# Side-chain changes in a nanobody modelled against a serine aminopeptidase S33 domain

The target is a serine aminopeptidase S33 domain-containing protein from Pseudomonadota.

Target sequence: MPSERFEFLGDRGQRLAARLDRPDGRPRATALFAHCFTCGKDVLAASRIAGALVGHGFACLRFDFTGLGASEGEFGNAGFSSNVEDLVAAAACLRERGQVPELMIGHSLGGAAVLAAAAHVPEVRAVATIGAPAEVDHVLHQFGAGLEAIERDGSAEVVLAGRTFTISRSFVEDARAHRLPERLARLGRAILVMHAPTDATVGVDNARAIFDAARHPKSFVALDGADHLLSRPADSRYAAAVIAAWAERYLSPAD

Starting nanobody, numbered sequentially: EVQLVESGGGLVQAGDSLRLSCTASGRTLSDYLVAWFRQAPGKEREFVSVIIPDAGYTDYADSVRGRFSISADSAKNTVYLQMNSLKPEDTAVYYCAVNDGSFSLLDDEPPSYQHWGQGTQVTVSS

The two are predicted to dock like this:
Amino acid sequence: MPSERFEFLGDRGQRLAARLDRPDGRPRATALFAHCFTCGKDVLAASRIAGALVGHGFACLRFDFTGLGASEGEFGNAGFSSNVEDLVAAAACLRERGQVPELMIGHSLGGAAVLAAAAHVPEVRAVATIGAPAEVDHVLHQFGAGLEAIERDGSAEVVLAGRTFTISRSFVEDARAHRLPERLARLGRAILVMHAPTDATVGVDNARAIFDAARHPKSFVALDGADHLLSRPADSRYAAAVIAAWAERYLSPAD
Amino acid sequence: EVQLVESGGGLVQAGDSLRLSCTASGRTLSDYLVAWFRQAPGKEREFVSVIIPDAGYTDYADSVRGRFSISADSAKNTVYLQMNSLKPEDTAVYYCAVNDGSFSLLDDEPPSYQHWGQGTQVTVSS
Repeated sequence: MPSERFEFLGDRGQRLAARLDRPDGRPRATALFAHCFTCGKDVLAASRIAGALVGHGFACLRFDFTGLGASEGEFGNAGFSSNVEDLVAAAACLRERGQVPELMIGHSLGGAAVLAAAAHVPEVRAVATIGAPAEVDHVLHQFGAGLEAIERDGSAEVVLAGRTFTISRSFVEDARAHRLPERLARLGRAILVMHAPTDATVGVDNARAIFDAARHPKSFVALDGADHLLSRPADSRYAAAVIAAWAERYLSPAD
Repeated sequence: EVQLVESGGGLVQAGDSLRLSCTASGRTLSDYLVAWFRQAPGKEREFVSVIIPDAGYTDYADSVRGRFSISADSAKNTVYLQMNSLKPEDTAVYYCAVNDGSFSLLDDEPPSYQHWGQGTQVTVSS
């Protein structure tokens, strides 16, 4: 019974692939994890974090966003708004199963996604981010010269972490339309911002921007010596241990 | 380029044990997800077990948890699947697979893996 695979319907009716990992006995709470969907090696950190959270007594849901991994759809047409709706749908699926997510965790752009989605998930009490950008349009830096082609031609192929995607102008427009700091100011949930000071992909000033925009209760933990992808196994275990300890104060009372 | 060779399959009786090996060439496995999948006749490939060598992370499908054990020997660039208390339901072709980069969080799904071995047959008679 430690894990369960299933599908749920996402933003536009796409079937999204999910996996729920469970501890022995009754879980302390359920965590919903959002991955870095432009990085290419998210699975290593996500697998380590999910396993470590289960070791701390949490159930942990992982799923693939629209157009990624084992999920249906087209990534380049989905956009950040679709990623937020997929998270809300994942939370609704957990609610229907009696496993409401009190904790959301997001890595990189997935961190921005959980911050944006949390307002639409009434059960979420605590949100943790790892290496998250403070603005959604930060992702557009990864398109390079392709960004101009997308805007000029309505779509273009870009290479992200060795894989080619066709990205639409609507994806770009959607990313620019989001105002994450304004949403943070109104969110009203406990927030943990985790960031490596030496992160070469998303600069640590993004963590300051998120922290400054959020209301209390809020916390910051530096991931000294880590990289953006949490390539060292110990960094993933440390992040999970901190999240588990931090979240305890904000989750529904045990018993 | 990663090439994977499975070995150790065979015909055994229910209750027996068997150890599969997956040896890689062309790349060191230590920083990658390495998984075993299996496919019974007429069925889809199903997840069996996964390891991140040298990281202490392992996981198992519920159907094999407590009976199967995955391990790695980094010096030999080899991942092992120890299969104990075998059942007729375990009859399948067993595949080794490596994830060296994907846009998926699901370490138990075939699309998460870019490199696959040829497979080794395991047959468990009743």

All structures and binding effects are computed rather than measured, and may be mistaken.

## 1. Serine 102 to proline

The predicted outcome of changing binder serine 102 to proline is weaker binding. Ser102 forms a backbone hydrogen bond with target Gly40, whereas the mutant cannot be placed reliably. Proline lacks an amide hydrogen and restricts the backbone, which may disrupt this pairing.

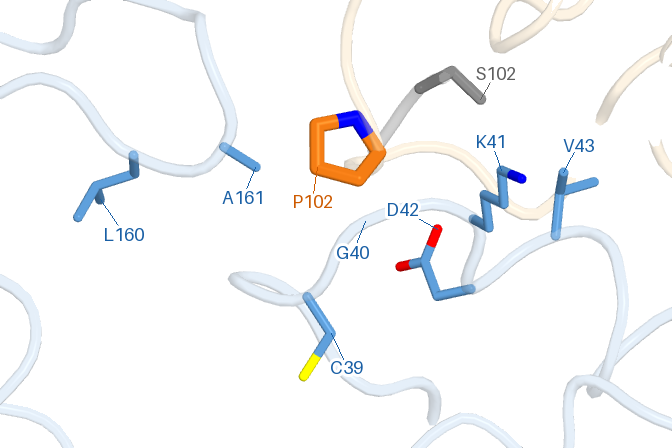
Serine 102 to proline near target Gly40, with the old side chain gray, the new orange and target residues blue. These views use one predicted model apiece and draw its polar contacts as dashes; some don't hold up in repeat predictions, and the text doesn't count them.

## 2. Leucines 105 and 106 to glutamate

Changing leucines 105 and 106 to glutamate is expected to leave the nanobody less able to bind. In the template, Leu105 rests against target Phe33, His35 and Ala46, and Leu106 against target Ala17, Arg62 and Asp64. The mutant's position is uncertain, but burying two carboxylates here is probably costly.

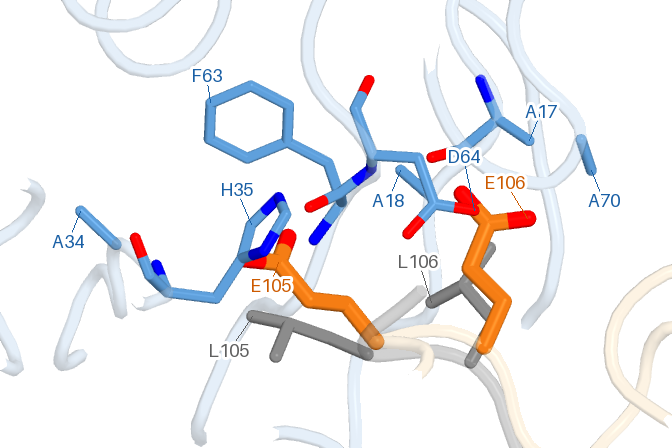
Leucines 105 and 106 to glutamate, overlaid on the template pose, near target Ala17, His35 and Asp64.

## 3. Glycine 56 to serine

With glycine 56 changed to serine, predicted affinity rises sharply. Gly56, in CDR2, makes no lasting contact; Ser56 hydrogen-bonds to target Arg48 and meets target Pro233, which binder Ala55 releases. The small hydroxyl side chain seems well suited to reaching the arginine. This mutant becomes the template.

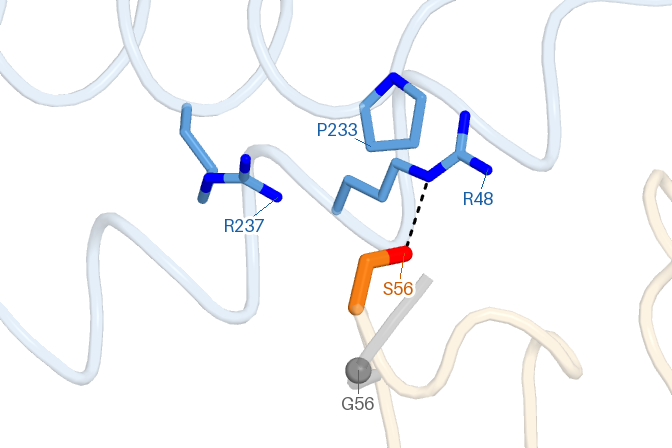
Glycine 56 to serine near target Arg48, Pro233 and Arg237.

## 4. Leucine 105 to asparagine, glutamate 109 to tryptophan

Changing leucine 105 to asparagine and glutamate 109 to tryptophan gives a large computed loss of binding. No dependable pose emerges. The pair removes both Leu105's hydrophobic side chain and Glu109's salt bridge to target Arg5, and either could be responsible.

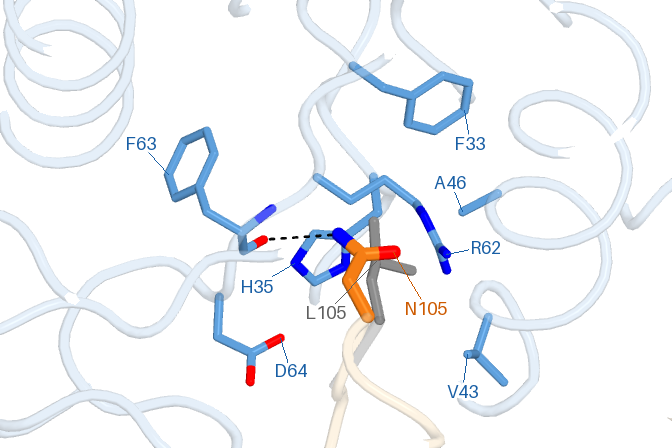
Leucine 105 to asparagine near target Phe33, His35 and Ala46.

## 5. Leucine 33 to phenylalanine

The leucine 33 to phenylalanine mutant is predicted to bind less well. This CDR1 position keeps its contacts with target Val43 and Leu44 and adds Ser47. However, binder Ser102 loses its bond to target Gly40, and binder Leu105 leaves target Phe33 and Ala46, suggesting that the larger ring unsettles other contacts.

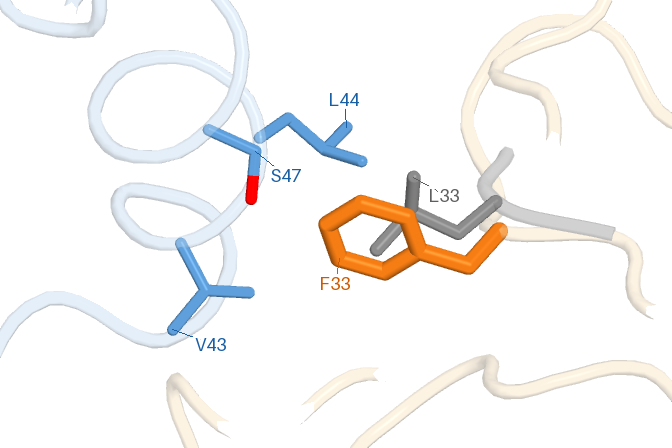
Leucine 33 to phenylalanine near target Val43, Leu44 and Ser47.

## 6. Aspartate 31 to asparagine, leucine 105 to isoleucine

With aspartate 31 changed to asparagine and leucine 105 to isoleucine, modelled affinity rises. Asp31 only grazes target Leu44, while Asn31 hydrogen-bonds to target Arg48. Ile105 retains leucine's packing and adds target Val43, though a backbone hydrogen bond to target Arg62 disappears. Either change may supply the gain, and both enter the template.

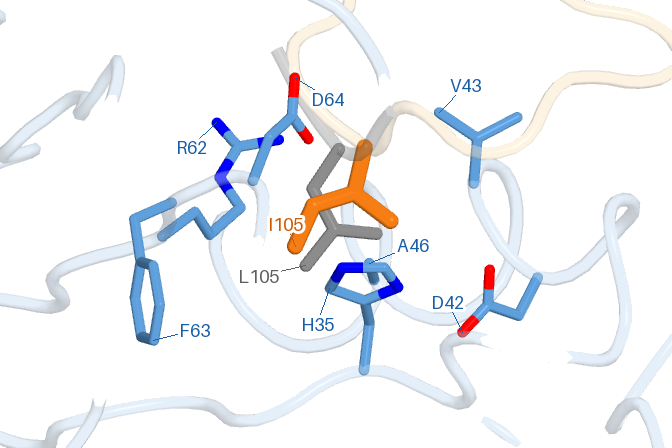
Leucine 105 to isoleucine near target His35, Val43 and Arg62.

## 7. Serine 104 to glutamine, leucine 106 to aspartate

The predicted result of changing serine 104 to glutamine and leucine 106 to aspartate is a severe loss of binding. Both original residues contact target Asp64, Ser104 through a hydrogen bond. Without a trustworthy mutant pose, crowding by glutamine and repulsion between the aspartates remain conjectures.

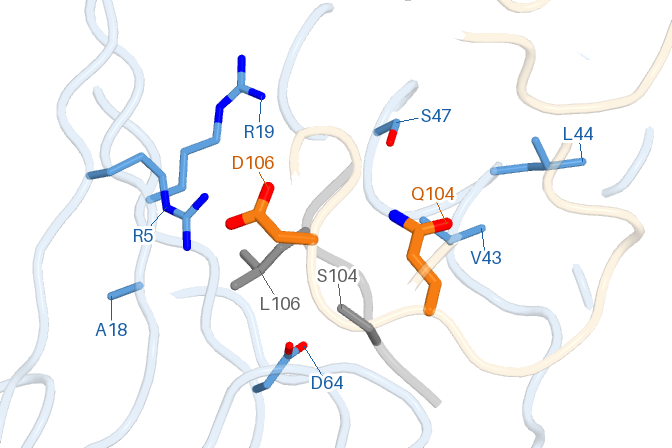
Serine 104 to glutamine and leucine 106 to aspartate, overlaid on the template pose, near target Arg19 and Asp64.

## 8. Glutamate 109 to aspartate

Changing glutamate 109 to aspartate is expected to leave the nanobody better able to bind. The shorter acid keeps the salt bridge to target Arg5 but gives up packing against it and target Ala70. Elsewhere, binder Arg65 reaches target Pro2, and binder Phe103 leaves target Cys39. These contacts do not clearly explain the gain. Asp109 joins the template.

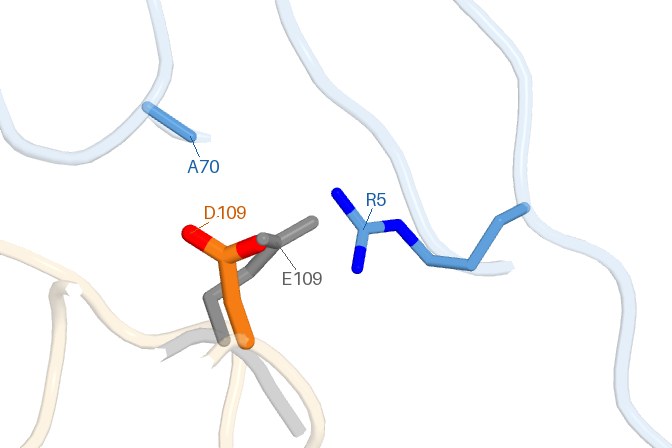
Glutamate 109 to aspartate near target Arg5 and Ala70.

## 9. Phenylalanine 103 to asparagine, aspartate 107 to tryptophan

With phenylalanine 103 changed to asparagine and aspartate 107 to tryptophan, predicted affinity falls steeply. Phe103 nestles among target Leu68, Leu160 and Phe165; Asn103 instead hydrogen-bonds to the target backbone at Phe37 and Gly40. Trp107 trades salt bridges to target Arg19 and Arg62 for packing against the helix at Val43, Leu44 and Ser47. The binder shifts, plausibly because both hydrophobic and charged anchors are gone.

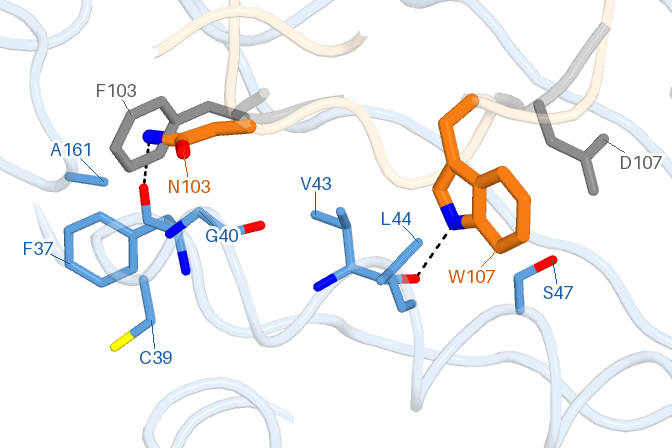
Phenylalanine 103 to asparagine and aspartate 107 to tryptophan near target Phe37, Gly40 and Val43.

## 10. Leucine 33 to phenylalanine, revisited

On the current template, changing leucine 33 to phenylalanine produces a large predicted loss of binding. The ring touches target Val43 but not Leu44, and binder Asp54 and Ser56 lose their salt bridge and hydrogen bond to target Arg48. Extra bulk again appears to cost interactions elsewhere.

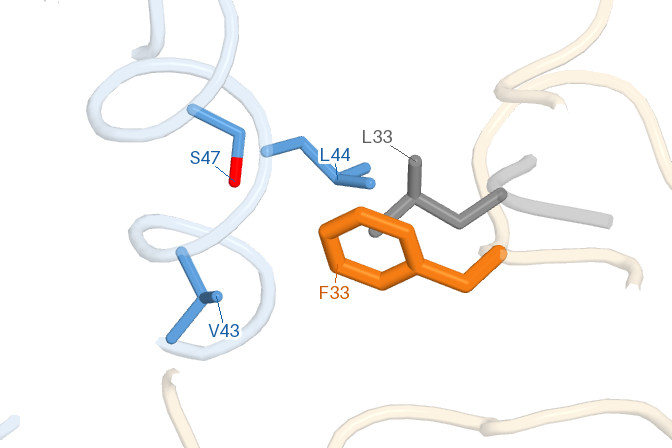
Leucine 33 to phenylalanine beside target Val43, Leu44 and Ser47.

## 11. Aspartate 107 to tyrosine

The aspartate 107 to tyrosine mutant is modelled as far less able to bind. Tyr107 still hydrogen-bonds to target Ser47 and lies against its helix, but the salt bridges to target Arg19 and Arg62 vanish. The binder moves, separating its Ile52 and Asp54 from target Arg48. Aromatic packing seems a poor substitute for the charge.

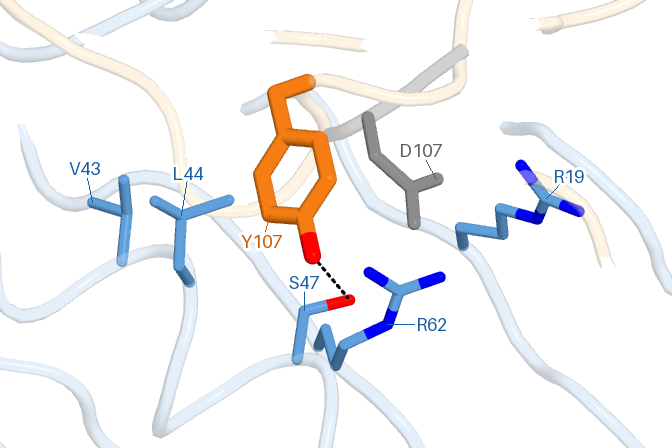
Aspartate 107 to tyrosine near target Arg19, Ser47 and Arg62.

## 12. Leucine 33 to phenylalanine, aspartate 107 to tyrosine

With leucine 33 changed to phenylalanine and aspartate 107 to tyrosine, computed affinity drops greatly. Binder Phe33 misses target Leu44, Tyr107 forfeits both salt bridges, and the nanobody resettles with CDR2 against target Lys41. Neither change rescues the other.

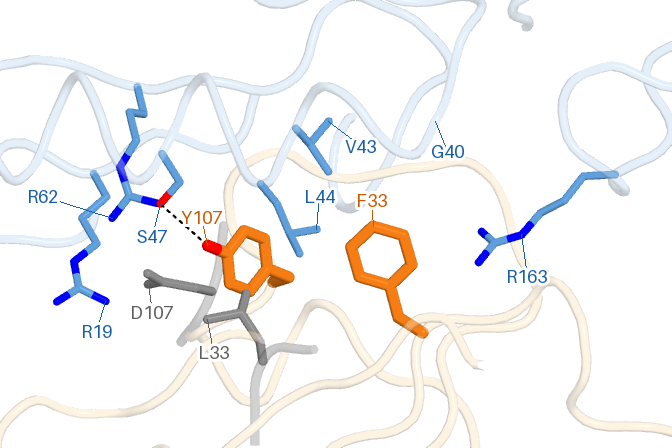
Leucine 33 to phenylalanine and aspartate 107 to tyrosine near target Arg19, Val43 and Arg62.

## 13. Alanine 55 to glycine, aspartate 107 to tyrosine

The expected outcome of changing alanine 55 to glycine and aspartate 107 to tyrosine is a loss of binding. Tyr107 again lacks the salt bridges, and the binder is displaced. Glycine may soften the penalty seen with tyrosine alone, but neither Ala55 nor Gly55 contacts the target consistently, so the reason is unclear.

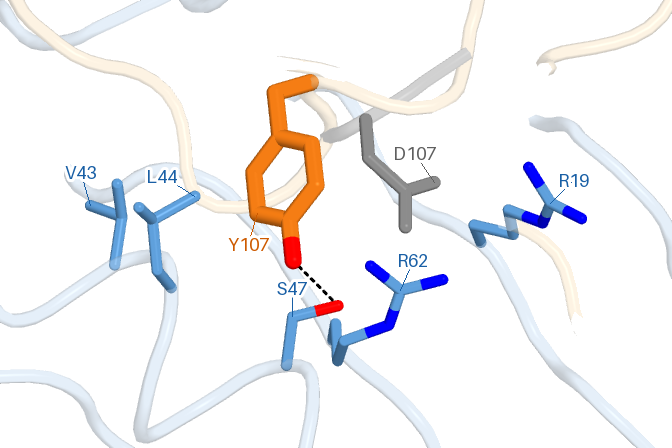
Aspartate 107 to tyrosine beside target Arg19, Leu44 and Arg62.

## 14. Asparagine 31 to aspartate, isoleucine 105 to phenylalanine

Changing asparagine 31 to aspartate and isoleucine 105 to phenylalanine is predicted to leave a weaker binder. Asn31 only brushes the target in this template, as does Asp31 in the mutant. Phe105 keeps the backbone bond to target Asp64 but loses target Phe33, Ala46, Arg62 and Phe63. The ring may be too large for this pocket, although its effect is not isolated.

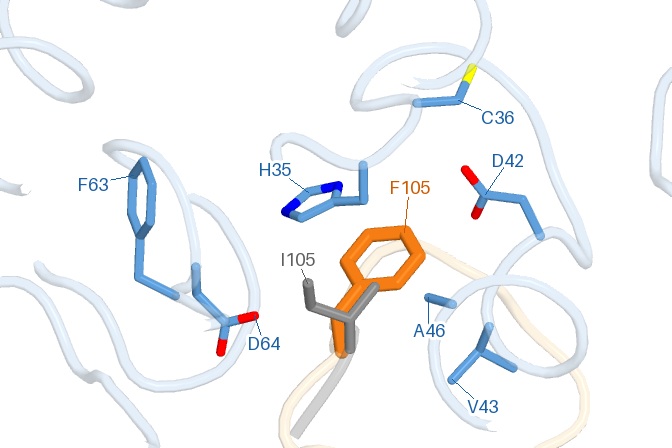
Isoleucine 105 to phenylalanine near target His35, Ala46 and Phe63.

## What the target favors

The best design is mutant 8, predicted to bind far better than the start. It carries aspartate 31 to asparagine, glycine 56 to serine, leucine 105 to isoleucine and glutamate 109 to aspartate.

Final sequence: EVQLVESGGGLVQAGDSLRLSCTASGRTLSNYLVAWFRQAPGKEREFVSVIIPDASYTDYADSVRGRFSISADSAKNTVYLQMNSLKPEDTAVYYCAVNDGSFSILDDDPPSYQHWGQGTQVTVSS

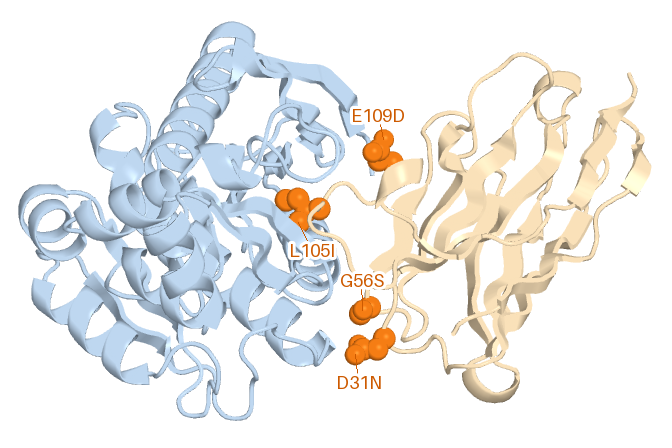
The final complex, with the target pale blue, the binder pale orange and changed side chains as orange spheres.

The predictions favor a CDR3 that combines hydrophobic packing with well-placed acids. Binder Phe103, Ile105 and Leu106 supply the packing, while aspartates 107 to 109 pair with target Arg5, Arg19 and Arg62. Binder Ser102 and Ser104 add hydrogen bonds. Outside this loop, the models favor a moderately sized leucine at binder position 33 and a small polar serine at 56, which joins binder Asp54 in holding target Arg48.

On the binder, they disfavor proline at 102 and aromatic rings at 33 or 107. Paired changes also argue, less decisively, against polar replacements at 103, 105 and 106, and bulkier ones at 104, 105 and 109.